The target is the ABC transporter Uup C-terminal domain-containing protein from Chloroflexota.

Target sequence: MKRRTRPDPEPPVPEPLPDLPSNPAERAQAYQQTVLQYEALDQQIDALLQSSGGRTEDLSDEAFVRYRELADLRDLTYNRMKALERGLFDEV

Starting antibody Fv, numbered sequentially along each chain: VH: EVQLVESGPSLVKPSQTLSLTCSVTGDSITRGDWNWIRKFPGNKLEFMGYIADSGRTLYKPSLKSRISITRDTSKNQYFLQLNSVTAEDTATYYCARRLRVRGGDYGLIGYWGQGTSVTVSS VL: DIQMTQTTSSLSASLGDGITISCRASQDVLQLLNWYQQKPDGTVKLLIYYASNLASGVPSRFSGSGSGTDYSLTISNLEQEDIATYFCQQTYRGNLTFGGGTKLEIK

All structures and effects here are computed by a model, not measured.

## Design 1

What follows from heavy-chain D to H at position 33 and light-chain L to G at position 32?

Predicted binding is reduced, and the starting design remains the current lead. Heavy-chain D33 forms a salt bridge with target R68, while light-chain L32 rests against target D72, L73 and L76. Histidine lacks the negative charge and glycine lacks a side chain, so either could explain why the model cannot place this variant reliably.

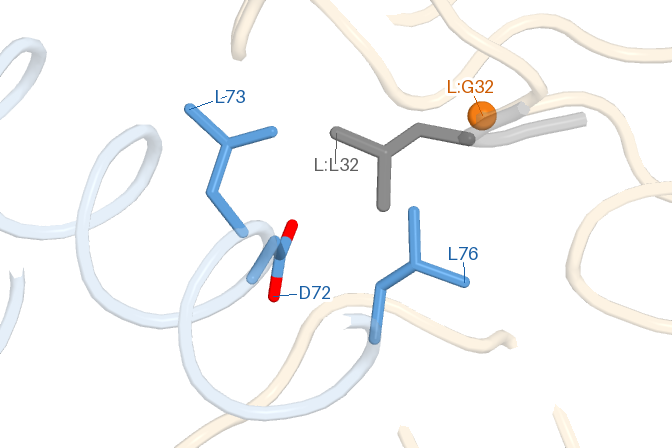
Light-chain L to G at position 32, overlaid on the earlier pose near target D72, L73 and L76, with the old side chain gray, the new orange and target residues blue. Here and below, any dashes link polar atoms that lie close in one sampled model; the text counts only contacts that most of the models share.

## Design 2

How do heavy-chain V to H at position 101 and light-chain Y to E at position 50 fare?

They score below the current lead, with no dependable pose. Heavy-chain V101 only grazes target D75 and N79, but light-chain Y50 lies against target D75 and L76. Glutamate there trades an aromatic ring for a negative charge that D75 probably repels.

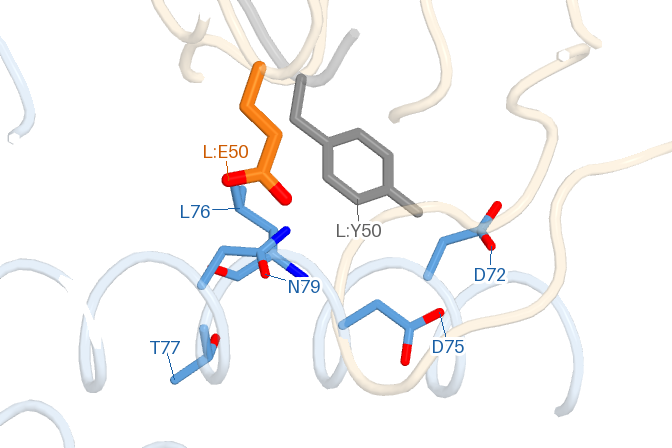
Light-chain Y to E at position 50, overlaid on the earlier pose near target D75 and L76.

## Design 3

What happens with heavy-chain S to H at position 54 and light-chain S to F at position 52?

Predicted binding is improved, and this design becomes the current lead. Heavy-chain S54 in CDR-H2 merely brushes target T56 and E57, whereas histidine packs against E57. Light-chain position 52 in CDR-L2 goes from no stable contact to hydrophobic packing on target L17. Heavy-chain R102 also leaves the like-charged target R74. Both rings plausibly help by reaching surface that serine cannot.

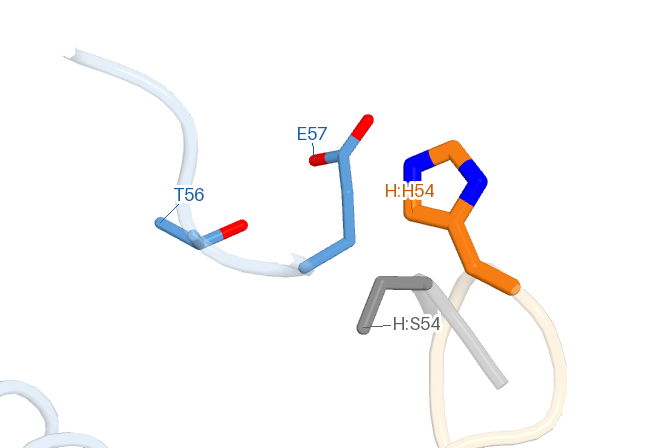
Heavy-chain S to H at position 54, with target T56 and E57.

## Design 4

What comes of heavy-chain Y to N at position 50 and light-chain L to W at position 32?

The design is far inferior by the score, and its placement is uncertain. Heavy-chain Y50 packs against target F64 and hydrogen-bonds to R68, a reach asparagine probably lacks. Tryptophan may crowd the space light-chain L32 fills beside target D72, L73 and L76. Together with the glycine design, this suggests a preference for medium size there.

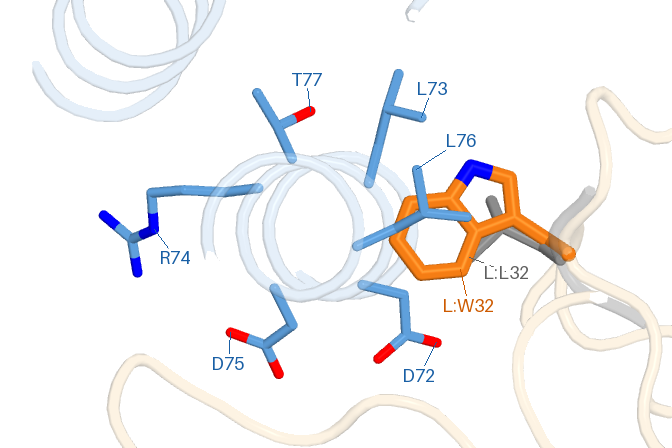
Light-chain L to W at position 32, overlaid on the earlier pose near target D72, L73 and L76.

## Design 5

How does the model judge heavy-chain L to D at position 58 with light-chain G to F at position 94?

It finds the design much less likely to bind and settles on no pose. Heavy-chain L58 covers target V65, a hydrophobic neighbor poorly suited to aspartate. Light-chain G94 hydrogen-bonds through its backbone to target E69, a close approach that a bulky ring might obstruct.

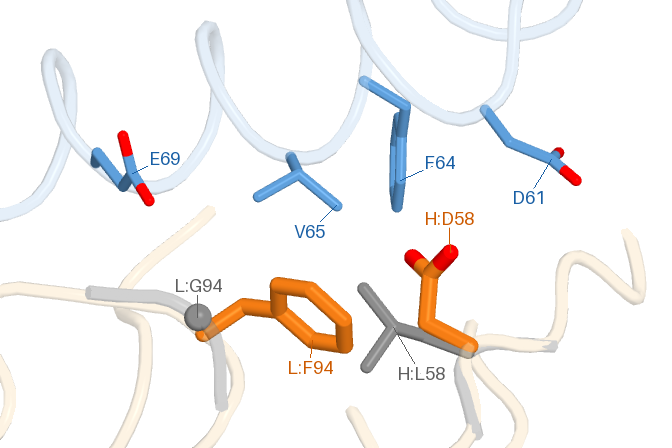
Heavy-chain L to D at position 58 and light-chain G to F at position 94, overlaid on the earlier pose near target V65 and E69.

## Design 6

What is the effect of heavy-chain G to R at position 107 and light-chain F to L at position 52?

Predicted binding is reduced. The backbone hydrogen bond from heavy-chain G107 in CDR-H3 to target D72 disappears, and arginine finds no lasting partner. Light-chain L52 gives up the packing on target L17 and only skims R80. Light-chain L30 and S67 also lose target V13 and P16, suggesting a looser hold on the target's N-terminal loop.

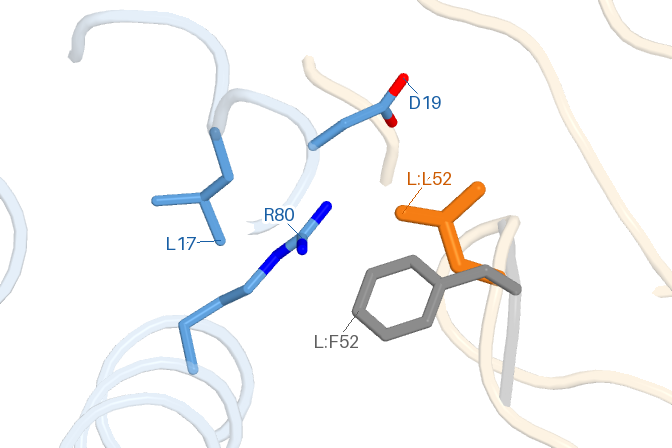
Light-chain F to L at position 52, with target L17 and R80.

## Design 7

Where do heavy-chain R to D at position 98 and light-chain Y to F at position 50 leave the design?

It scores far below the current lead and cannot be positioned confidently. Heavy-chain R98 sits near target R68, so reversing its charge might seem attractive, but it may also support the CDR-H3 loop. Light-chain F50 retains the ring that meets target D75 and L76 but lacks the hydroxyl. The old contacts do not explain so large a drop.

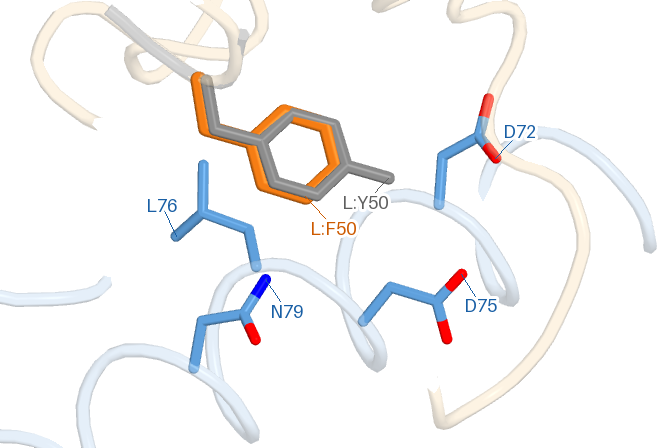
Light-chain Y to F at position 50, overlaid on the earlier pose near target D75 and L76.

## Design 8

What do heavy-chain G to L at position 104 and light-chain Y to N at position 49 do?

The pair is inferior by the score. Heavy-chain position 104 makes no persistent contact either way, and light-chain framework position 49 loses a faint touch on target N79. The cost may be indirect: light-chain Q31 loses a hydrogen bond to target R80, and heavy-chain R100 approaches the like-charged target R68.

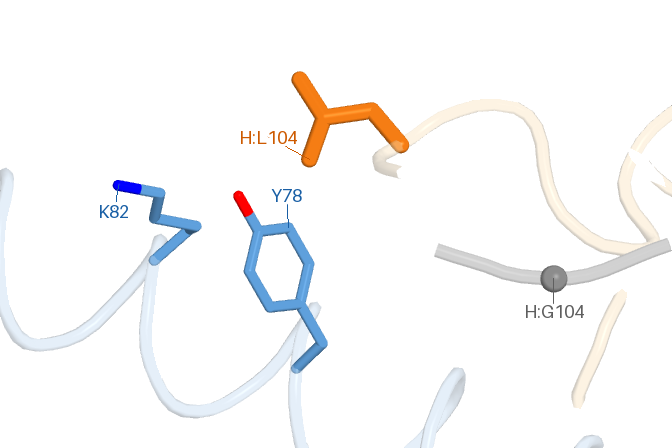
Heavy-chain G to L at position 104, with the old binder overlaid on the new pose near target Y78 and K82.

## Design 9

How do heavy-chain Y to Q at position 50 and heavy-chain G to N at position 103 compare with the current lead?

They score below it. Heavy-chain Q50 loses tyrosine's packing on target F64 and its hydrogen bond to R68, which it now scarcely reaches. Heavy-chain N103 adds only a glancing contact with target Y78, and heavy-chain R102 returns near target R74. As with asparagine at heavy-chain position 50, a polar amide seems a poor substitute for the ring.

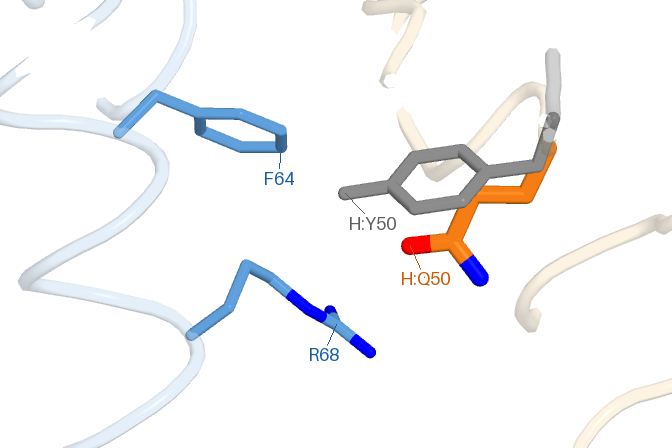
Heavy-chain Y to Q at position 50, with target F64 and R68.

## Design 10

What results from heavy-chain H to S at position 54 and light-chain L to Y at position 30?

By the model, this design is less likely to bind. Restoring serine removes the packing on target E57, while light-chain Y30 keeps target V13 but loses L73. Heavy-chain R102 again nears target R74. A new salt bridge between light-chain R93 and target E10 apparently cannot offset these changes.

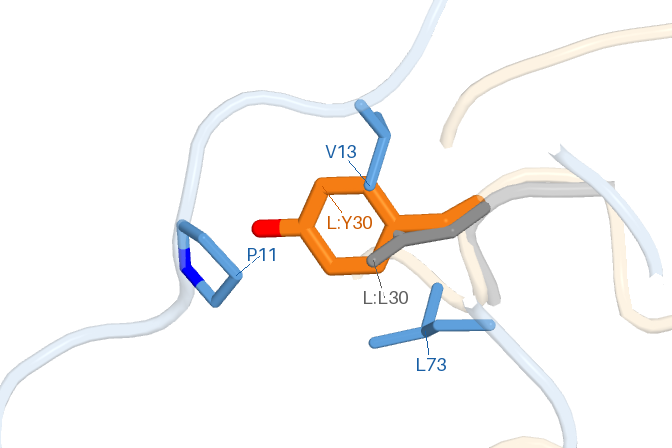
Light-chain L to Y at position 30, with target V13 and L73.

## Design 11

What about heavy-chain R to D at position 98 with heavy-chain G to K at position 103?

Predicted binding is greatly reduced, and no reliable pose emerges. Heavy-chain G103 has no stable contact to lose, though lysine could restrict the loop. Both designs carrying heavy-chain D98 drop steeply, hinting that R98 matters despite its nearness to target R68, although neither tests that replacement alone.

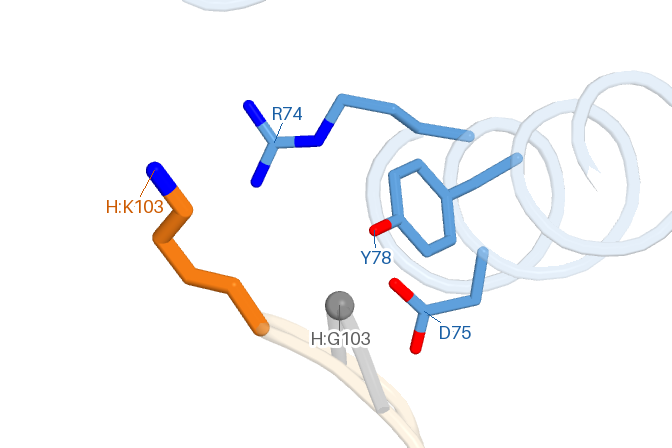
Heavy-chain G to K at position 103, overlaid on the earlier pose near target R74, D75 and Y78.

## Design 12

How do light-chain F to M at position 52 and light-chain G to A at position 94 turn out?

The design scores far below the current lead, with its pose unresolved. Methionine, like leucine, lacks the flat ring that meets target L17. Even alanine's methyl group may disturb the backbone shape that lets light-chain G94 bond to target E69, which would also fit the phenylalanine result there.

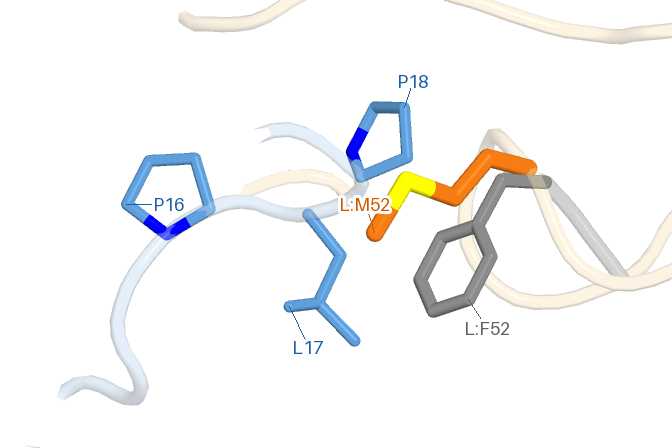
Light-chain F to M at position 52, overlaid on the earlier pose near target P16, L17 and P18.

## Design 13

What follows from heavy-chain R to Y at position 102 and heavy-chain D to T at position 105?

This design is far superior by the score and becomes the current lead. The pose shifts, and heavy-chain position 102 exchanges packing on target Y78 for P9, a proline well suited to an aromatic partner. Heavy-chain D105 has no stable contact, but T105 makes a backbone hydrogen bond to target D72, and heavy-chain Y106 gains both a backbone bond and packing there. Removing a negative charge may let CDR-H3 approach this acidic patch, though the two replacements' shares are unknown.

Heavy-chain R100 takes over from R98 near target R68. The improvement comes despite heavy-chain H54 losing target E57 and light-chain L30 losing target V13.

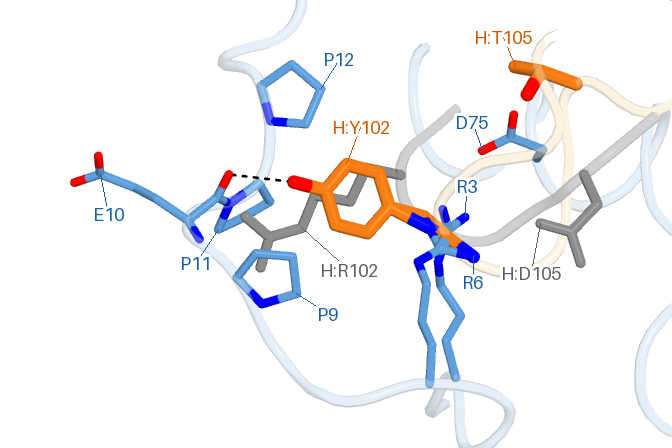
Heavy-chain R to Y at position 102 and D to T at position 105, with the old binder overlaid on the new pose near target P9 and D75.

## Design 14

What happens with heavy-chain Y to E at position 102 and light-chain R to K at position 93?

Predicted binding is sharply reduced. Heavy-chain E102 leaves target P9 and hardly reaches Y78. Light-chain K93 exchanges arginine's proximity to target R66 for a salt bridge with E69. However, the pose moves and heavy-chain L58 loses target D61, F64 and V65, so lost packing probably outweighs the better charge pairing.

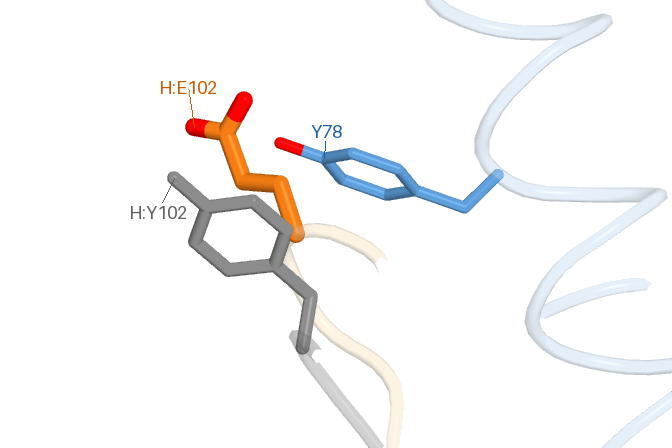
Heavy-chain Y to E at position 102, with the old binder overlaid on the new pose near target Y78.

## Design 15

How do light-chain Y to H at position 50 and light-chain Y to F at position 92 fare?

The model rates them much less likely to bind. Light-chain H50 keeps target L76 but loses tyrosine's hydrogen bond and packing with D75, perhaps because it is shorter. Light-chain position 92 only grazes target E69 either way. The binder shifts, with heavy-chain T105 bonding to target D75 instead of D72 and heavy-chain R98 returning near target R68.

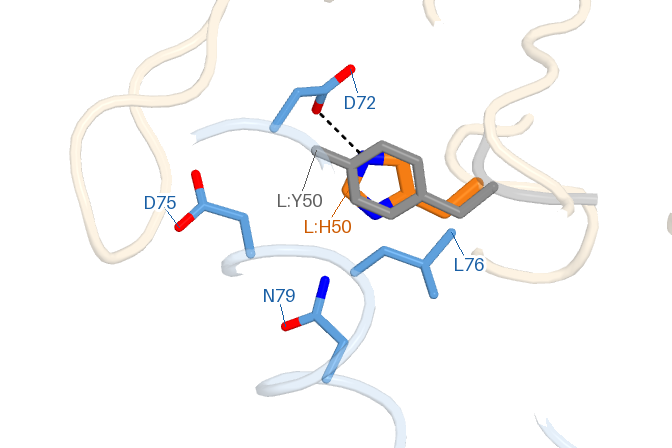
Light-chain Y to H at position 50, with target D75 and L76.

## Design 16

What is the effect of heavy-chain Y to F at position 102 and light-chain L to F at position 30?

The design is inferior by the score. Heavy-chain F102 loses target P9 and just brushes R6, so a ring alone may not suffice. Light-chain F30, like tyrosine earlier, gives up firm packing on target L73. New contacts from heavy-chain Y50 to target R68 and light-chain T91 to target D72 evidently do not compensate.

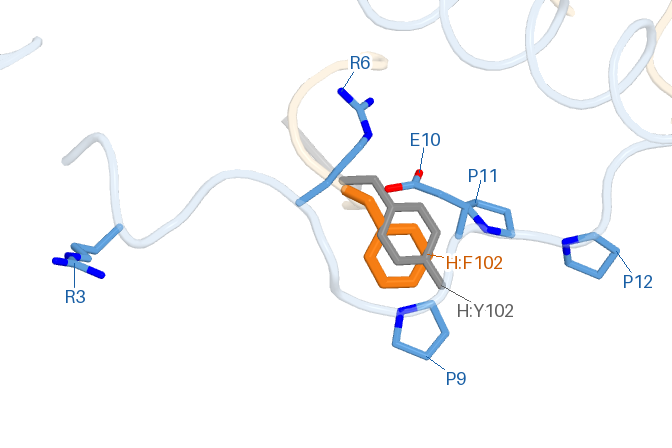
Heavy-chain Y to F at position 102, with target R6 and P9.

## Design 17

What comes of heavy-chain G to A at position 107 and light-chain Q to M at position 31?

It scores far below the current lead. Like arginine, alanine at heavy-chain position 107 loses the backbone bond to target D72, suggesting the loop needs glycine's flexibility or small size. As the pose changes, heavy-chain T105 also loses D72, and heavy-chain Y106 leaves target R68 and A71. Light-chain M31 keeps a faint touch on target L76 and adds only another on L17.

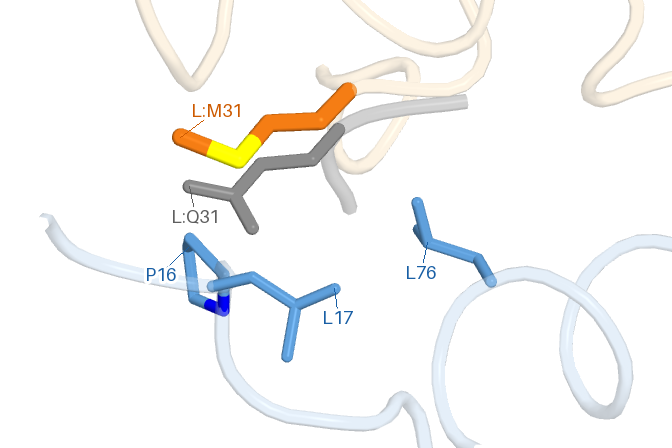
Light-chain Q to M at position 31, with target L17 and L76.

## The overall lead

Design 13 is the best, scoring far above the start with a confidently predicted interface. It carries heavy-chain H54, Y102 and T105 and light-chain F52.

Its sequence: VH: EVQLVESGPSLVKPSQTLSLTCSVTGDSITRGDWNWIRKFPGNKLEFMGYIADHGRTLYKPSLKSRISITRDTSKNQYFLQLNSVTAEDTATYYCARRLRVYGGTYGLIGYWGQGTSVTVSS VL: DIQMTQTTSSLSASLGDGITISCRASQDVLQLLNWYQQKPDGTVKLLIYYAFNLASGVPSRFSGSGSGTDYSLTISNLEQEDIATYFCQQTYRGNLTFGGGTKLEIK

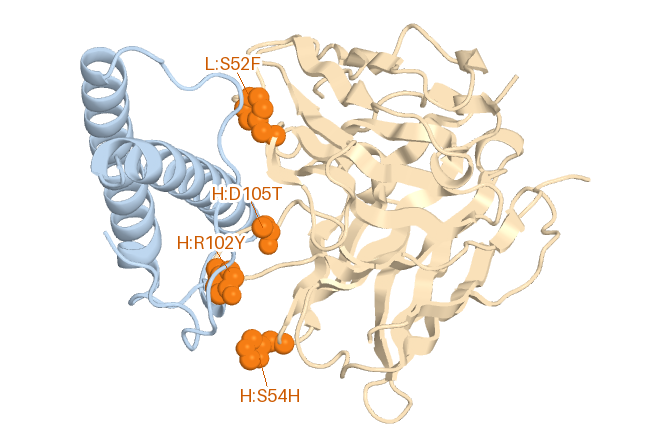
The final complex, with the target pale blue, the binder pale orange and side chains that differ from the start as orange spheres.

## What the predictions favor

Every design pairs two replacements, so single-position preferences are inferences. The predictions favor a CDR-H3 backbone that hydrogen-bonds to target D72 through heavy-chain T105, Y106 and G107, with an uncharged residue at 105 and glycine at 107. Light-chain G94 similarly holds target E69.

Target R68 pairs with an acid and a tyrosine, heavy-chain D33 and Y50, while heavy-chain R56 supplies a positive charge for target D61. Leucines suit the hydrophobic patches: heavy-chain L58 on target F64 and V65, light-chain L30 on target L73, and light-chain L32 on target L73 and L76. Aromatic residues serve elsewhere, with light-chain Y50 on target D75 and L76, light-chain F52 on target L17 and P18, and heavy-chain Y102 on target P9.

The predictions argue against adding side chains at the two contacting glycines, resizing the leucines, changing the contacting aromatics even conservatively, and putting acids at heavy-chain 58, 98 or 102 or light-chain 50.